Changing a nanobody against a bacterial nitroreductase

The target is a putative NAD(P)H nitroreductase from bacteria.

Target sequence: MDPASITQVIRNRRSVKPGQMSDRPIDREVLDEILLNANWAPTHGMTQPWRFKIYQGQSRHELANFLAATYKTITPPESFKQAKYDKLCVNPTLAGAVIAVGMKRQESGKISELDEIMAVACAVQNMHLTATAHGLGGFWSTNGAAISDEMRDFIGLAPDDRALGLFYLGHLSGDWPSSAREDIATKVTWA

Starting nanobody, numbered sequentially rather than by an antibody scheme: QVQLQESGGGLVQPGGSLRLSCAASGFTDSIILMRWYRQAPGEEREFVAFIFISDGETNYADSVKGRFTISRDNGKNTLYLQMNSLKPEDTAVYFCVAIRSAEGDSWGQGTQVTVSS

Folding the sequences together gives this model.
Amino acid sequence: MDPASITQVIRNRRSVKPGQMSDRPIDREVLDEILLNANWAPTHGMTQPWRFKIYQGQSRHELANFLAATYKTITPPESFKQAKYDKLCVNPTLAGAVIAVGMKRQESGKISELDEIMAVACAVQNMHLTATAHGLGGFWSTNGAAISDEMRDFIGLAPDDRALGLFYLGHLSGDWPSSAREDIATKVTWA
Amino acid sequence: QVQLQESGGGLVQPGGSLRLSCAASGFTDSIILMRWYRQAPGEEREFVAFIFISDGETNYADSVKGRFTISRDNGKNTLYLQMNSLKPEDTAVYFCVAIRSAEGDSWGQGTQVTVSS
Repeated sequence: MDPASITQVIRNRRSVKPGQMSDRPIDREVLDEILLNANWAPTHGMTQPWRFKIYQGQSRHELANFLAATYKTITPPESFKQAKYDKLCVNPTLAGAVIAVGMKRQESGKISELDEIMAVACAVQNMHLTATAHGLGGFWSTNGAAISDEMRDFIGLAPDDRALGLFYLGHLSGDWPSSAREDIATKVTWA
Repeated sequence: QVQLQESGGGLVQPGGSLRLSCAASGFTDSIILMRWYRQAPGEEREFVAFIFISDGETNYADSVKGRFTISRDNGKNTLYLQMNSLKPEDTAVYFCVAIRSAEGDSWGQGTQVTVSS
């Protein structure tokens, strides 16, 4: 195992806005690998709470329509922003695929909801790193409509479950975005 | 339907400037996002810039950031690309693209930009 290879993937991973993506289809073999690597995330009590629904091709338009309509329904009129509605109408169709991210609560309740949410986040990070290794951009959207109870129902989850957002996946046409981080030392305290 | 017509391409020396225009006609009220792409001979199309119509949010490919500016004319359905500090690698056919909420994208015919030393 080469530590430099994993370091390069981690540091090269970027959130790529859907507007910069190509809608070129994602190879099924690559999608399968992304999902398999998500399934290797750690999870307290082995509950494996992640659930994924894949939108590609025409179904991205169904998702876009639902997402925009949901934003309009759940947003008080005084808070409604036309620009946000417009972006929701198109963003899913700009990506090669969109993965709806869900969390299925275990029936016993012994494992906390926080632990299960964190496990799903680990799964999504594995997806993002795998996508990066294949030269694909990713973008995890957690806007109100994307995490709503309406979205949970739309993607086929139960009332105790959660929608945890939409992961956009796409080829980039052009340059890979650059990024920088502030010094990690400002965020670390040694006991 | 939306029709797009690019103009403003041409031959320019390295370091020079050009301003591309893209005139939109037809059902332009349905346009949500406008983009510029470019394609050099034998290459795949590459993203250059986008602008969202409602709030004017823009984004640029790193290779053009700081040199190119996307904008639009209020009250007219015209998209612009101001290209400064041009380099030979900017040589390409430039395409305007309109994205609508319920339909696929609309593409212009393209305009040639040639930057020769």

All structures and outcomes here are computed, not measured: they come from predicted complexes scored at the interface.

What does Ile99→Thr do? In the starting binder, this CDR3 isoleucine rests against target Leu94. The variant is predicted to bind better and becomes the parent sequence, on which the next step builds. Thr99 lies against target Val90 instead, while binder Arg35 loses its hydrogen bonds to the backbone of target Gly19 and Met21. The smaller branched side chain may fit this helical surface more easily, though the contacts do not clearly explain the gain.

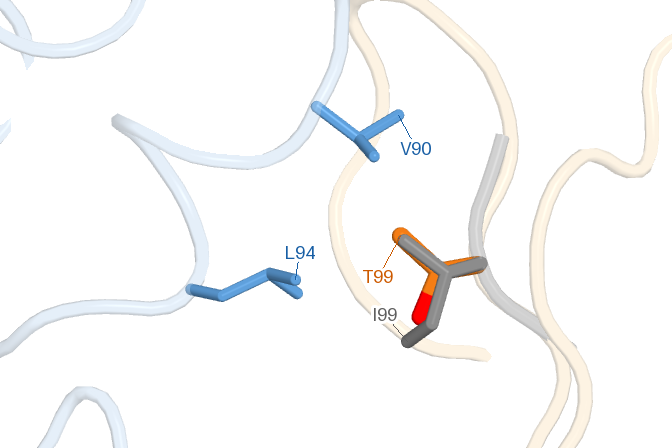
Ile99→Thr beside target Val90 and Leu94, with the old side chain in gray, the new one in orange and target residues in blue. Each close-up shows one of several predicted models, with close polar atoms joined by dashes; only those that persist from model to model count as bonds in the text.

How does Arg35→Asn/Phe50→Leu/Glu103→His fare? Binder Arg35 in CDR1 now only grazes target Gly19, Met21 and Leu94. Phe50 in CDR2 covers target Gly19, and Glu103 in CDR3 has no lasting partner. Predicted binding is far weaker, and the parent sequence stays. The variant cannot be placed reliably on the target, so its contacts are unknown, and no single change can take the blame.

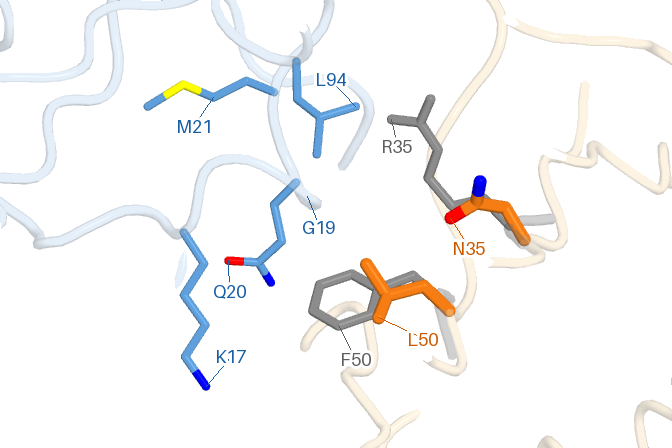
Arg35→Asn/Phe50→Leu with target Lys17, Gly19, Gln20, Met21 and Leu94.

What about Ile32→His/Phe52→Leu/Thr99→Ser? Binder Ile32 in CDR1 touches target Asp86 and Val90, Phe52 in CDR2 leans on target Lys87, and Thr99 meets target Val90. This combination is far inferior by the score and is dropped. No dependable binding arrangement emerges. Altering several side chains along the same helical stretch may remove too much packing at once, but this step cannot separate their effects.

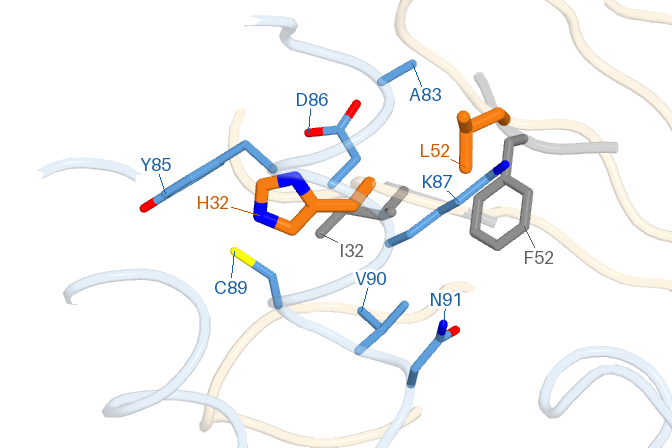
Ile32→His/Phe52→Leu near target residues including Asp86, Lys87, Val90 and Asn91.

What happens with Phe52→Trp? The binder's phenylalanine ring sits against target Lys87. Predicted binding is stronger, and Trp52 joins the parent sequence. It keeps the lysine contact and also reaches target Val90, although binder Phe47 loses a backbone hydrogen bond to target Ser173. The larger ring probably covers more of the nonpolar surface formed by the valine and the lysine's hydrocarbon stem.

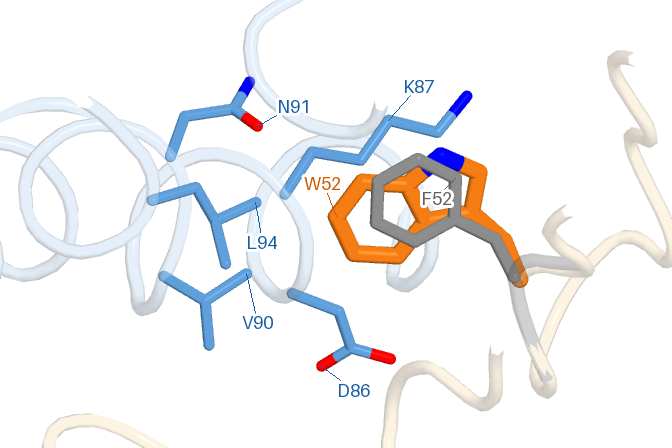
Phe52→Trp with target Asp86, Lys87, Val90, Asn91 and Leu94.

How does the design respond to Ser101→Pro/Ala102→Asn/Glu103→Ser? In the binder's CDR3, Ser101 brushes target Cys89 and Val90, Ala102 skims target His61 and Asn65, and Glu103 makes no consistent contact. The variant is superior by the score, and all three changes are carried forward. Pro101 settles against target Cys89, Asn102 hydrogen-bonds to target Asn65, and Ser103 remains without a regular partner. Proline may steady the loop while the amide supplies a polar contact that alanine's side chain cannot, but the gain belongs to the set as a whole.

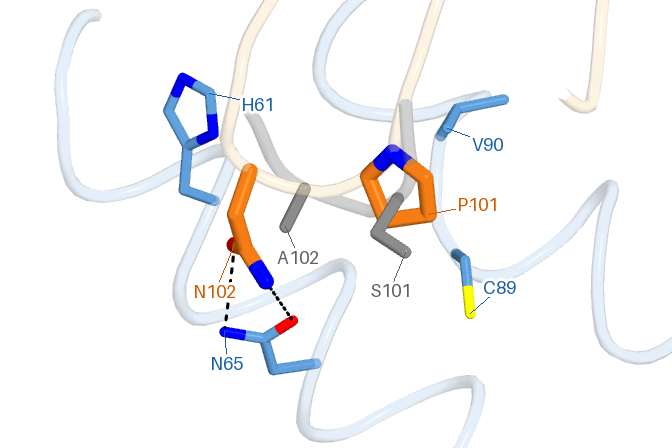
Ser101→Pro/Ala102→Asn beside target His61, Asn65, Cys89 and Val90.

What follows from Phe50→Thr? This binder ring lies over Gly19 in a target loop. The variant is predicted to bind far worse, so Phe50 stays. Threonine hardly reaches the glycine, and a new contact between binder Tyr37 and target Ser173 does not compensate. Glycine leaves its backbone exposed, and a broad, flat ring likely covers it better than a short polar side chain can.

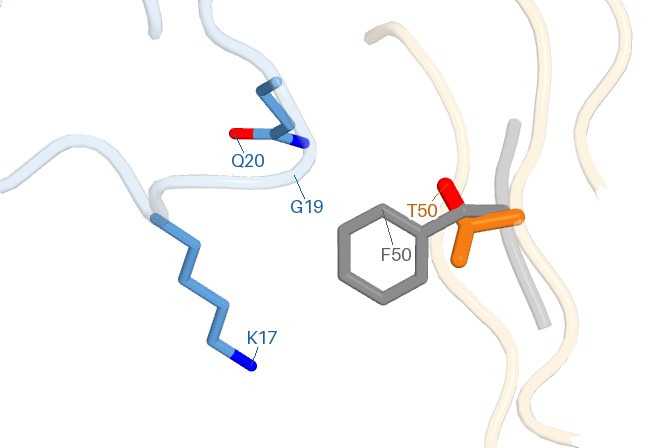
Phe50→Thr with target Lys17, Gly19 and Gln20.

What is the effect of Arg35→Ile? In the current parent sequence, binder Arg35 again donates a hydrogen bond to the backbone of target Gly19. Predicted binding is much weaker, and the change is discarded. Ile35 finds no stable contact with the target. It is shorter and has no side-chain donor, which suggests that reach and hydrogen bonding matter here.

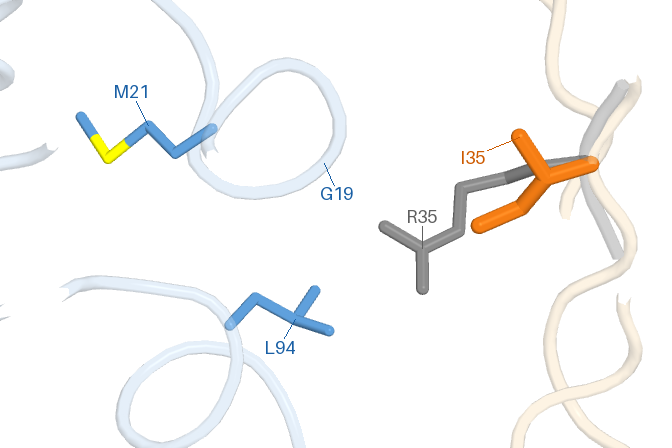
Arg35→Ile with target Gly19, Met21 and Leu94.

Where does Leu33→Asn lead? This CDR1 leucine makes a hydrophobic contact with target Leu94. The result is far inferior by the score, and Leu33 is retained. The prediction gives no trustworthy placement from which to read new contacts. Asparagine is not much smaller than leucine, so a plausible cause is the cost of burying a polar amide against a nonpolar surface.

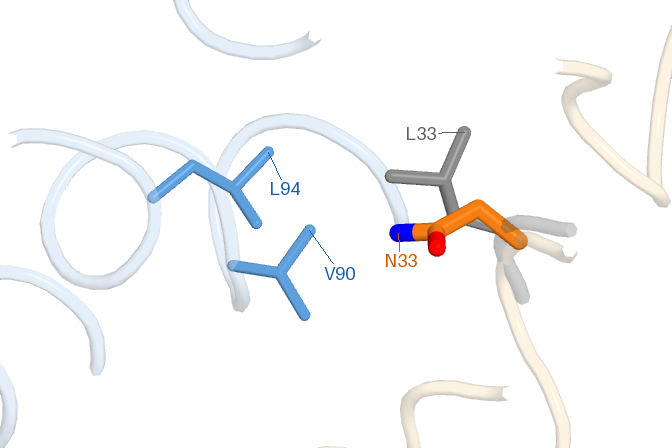
Leu33→Asn beside target Val90 and Leu94.

How does Phe50→Val compare with the parent sequence? The residue replaced is again the binder's ring over target Gly19. The variant is predicted to bind worse and is set aside. Val50 has no persistent target contact, binder Leu33 loses its contact with target Leu94, and binder Asp55 loses its salt bridge to target Lys87. Together with the threonine result, this suggests that the position needs the ring's size and shape, and that being hydrophobic is not enough.

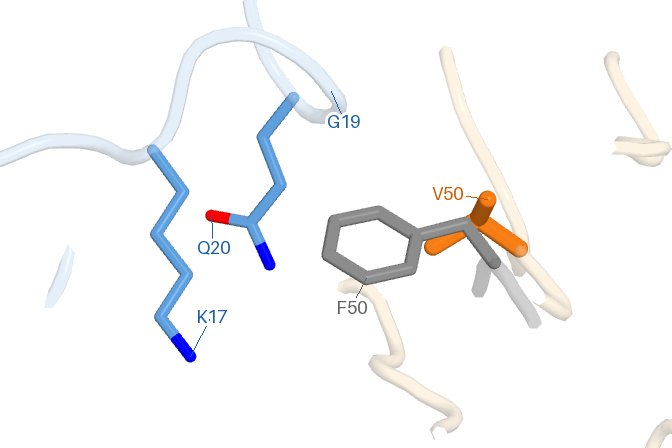
Phe50→Val with target Lys17, Gly19 and Gln20.

What comes of Trp52→Leu? Binder Trp52 now spans target Lys87, Val90 and Asn91. Predicted binding is far weaker, so tryptophan remains. Leucine touches only the lysine. Elsewhere, binder Glu57 loses its salt bridge to target Lys17, and binder Asp62 its hydrogen bonds to target Ser178. With tryptophan favored over both phenylalanine and leucine, a broad aromatic surface seems valuable here, perhaps also for holding the whole binder in register.

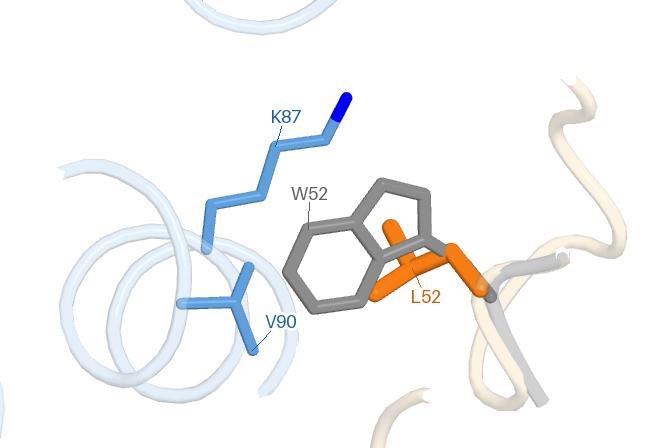
Trp52→Leu beside target Lys87 and Val90, with the old binder laid onto the new pose.

What does Glu57→Asp do? Glu57 in the binder's CDR2 forms salt bridges with target Lys17 and Lys87. Predicted binding is about the same, and the parent sequence keeps glutamate. The shorter aspartate still pairs with target Lys87 but no longer with Lys17. Negative charge near Lys87 may therefore matter more than the extra reach.

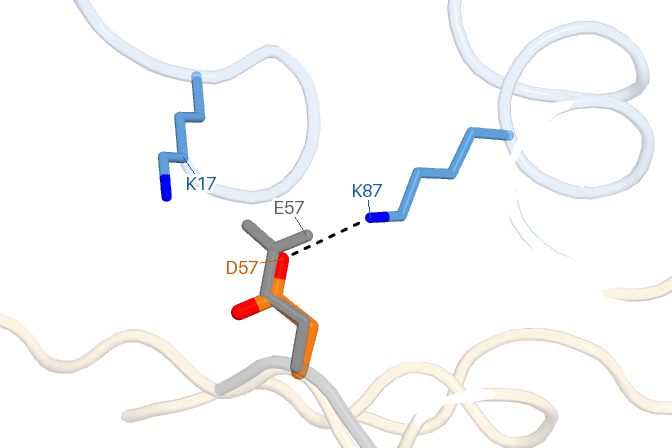
Glu57→Asp with target Lys17 and Lys87.

How does Ile32→Asn/Arg35→Met/Trp52→Gln turn out? Binder Ile32 contacts target Asp86 and Val90, Arg35 bonds to the backbone of target Gly19, and Trp52 covers target Lys87, Val90 and Asn91. The variant is predicted to bind much worse and is not kept. Its position on the target is uncertain. The set replaces nonpolar packing groups with amides and removes arginine's hydrogen-bond donors, and any of these could contribute.

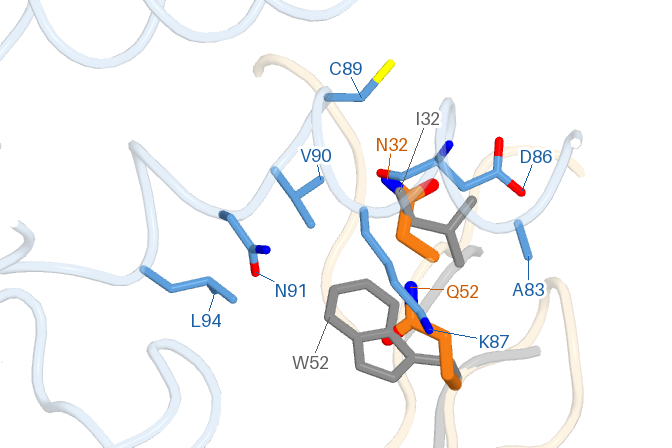
Ile32→Asn/Trp52→Gln near target residues including Asp86, Lys87, Val90 and Asn91, with the variant laid onto the earlier design's pose.

What about Arg35→Ser? The binder's arginine extends to the backbone of target Gly19. This variant is far inferior by the score, and Arg35 stays. Serine makes no sustained target contact. Its hydroxyl can donate a hydrogen bond but probably falls short of the loop. Since isoleucine also fares badly, the position appears to need length as well as polarity.

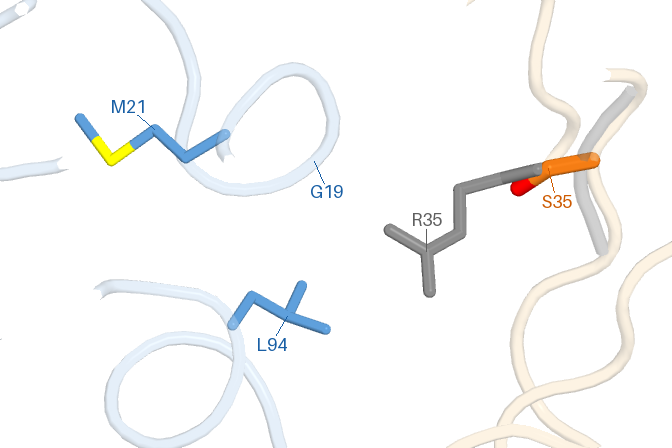
Arg35→Ser with target Gly19, Met21 and Leu94.

What happens with Ile32→His alone? Binder Ile32 rests on target Asp86 and Val90. The variant is predicted to bind better and becomes the parent sequence. His32 keeps the same partners, while binder Ser54 trades its hydrogen bond to target Asp86 for a packing contact. A polar ring may suit the border between an acid and a nonpolar side chain, though the contacts do not settle the reason. The earlier loss with Ile32→His/Phe52→Leu/Thr99→Ser thus probably reflects the accompanying changes or the different parent sequence.

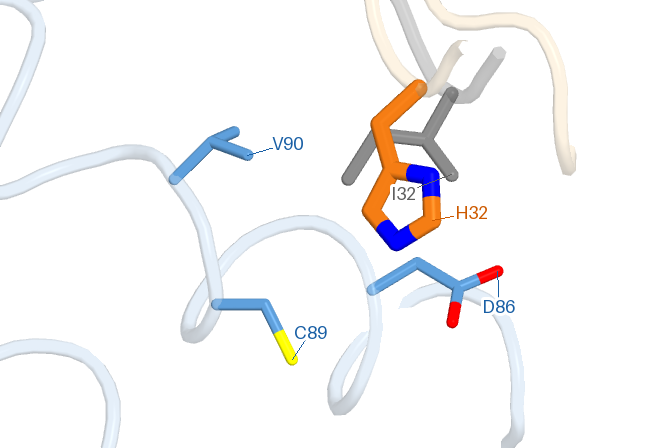
Ile32→His beside target Asp86, Cys89 and Val90.

What is the effect of Asp55→Gln/Glu57→Gln/Asn102→Thr? Binder Asp55 in CDR2 touches target Ala83 and pairs with target Lys87, Glu57 bridges target Lys17 and Lys87, and Asn102 hydrogen-bonds to target Asn65. Predicted binding is far weaker, and the parent sequence stands. The variant has no reliable bound arrangement. Neutralizing the acids that face the target's lysines is a likely cause, but the change at position 102 may share responsibility.

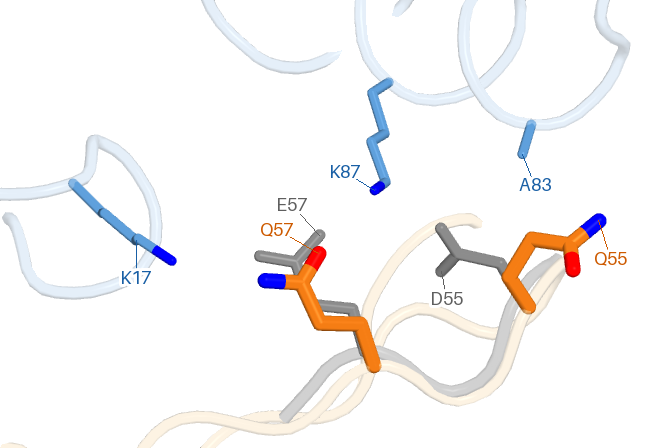
Asp55→Gln/Glu57→Gln near target Lys17, Ala83 and Lys87, with the variant laid onto the earlier design's pose.

Which design comes out best overall? It carries Ile32→His/Phe52→Trp/Ile99→Thr/Ser101→Pro/Ala102→Asn/Glu103→Ser. It is predicted to bind far better than the starting nanobody, and its interface is modelled with confidence.

Final sequence: QVQLQESGGGLVQPGGSLRLSCAASGFTDSIHLMRWYRQAPGEEREFVAFIWISDGETNYADSVKGRFTISRDNGKNTLYLQMNSLKPEDTAVYFCVATRPNSGDSWGQGTQVTVSS

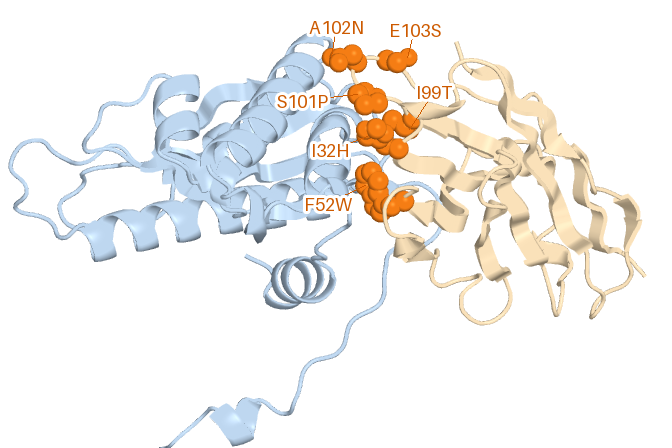
The whole final complex, with the target in pale blue, the binder in pale orange and the side chains that differ from the start as orange spheres.

What does this target want from a binder? Along the target's helical surface from Asp86 to Leu94, the predictions favor a large aromatic ring at binder position 52, a nonpolar leucine at 33, and histidine at 32 and threonine at 99 over isoleucine. Binder Pro101, Asn102 and Ser103 are favored as a group, with the first two making the contacts. At the target loop around Gly19, the predictions favor the flat ring of binder Phe50 and the long hydrogen-bond donor Arg35. Acids at binder positions 55 and 57 appear to suit target Lys87, and either glutamate or aspartate serves at 57. The binder's framework also contacts the target loop from Ser173 to Ser178, though no step tests those residues.

The predictions argue against short side chains at binder positions 35 and 50, a smaller residue at 52, a polar amide at 33 and, less certainly, removing the negative charges at 55 and 57 together.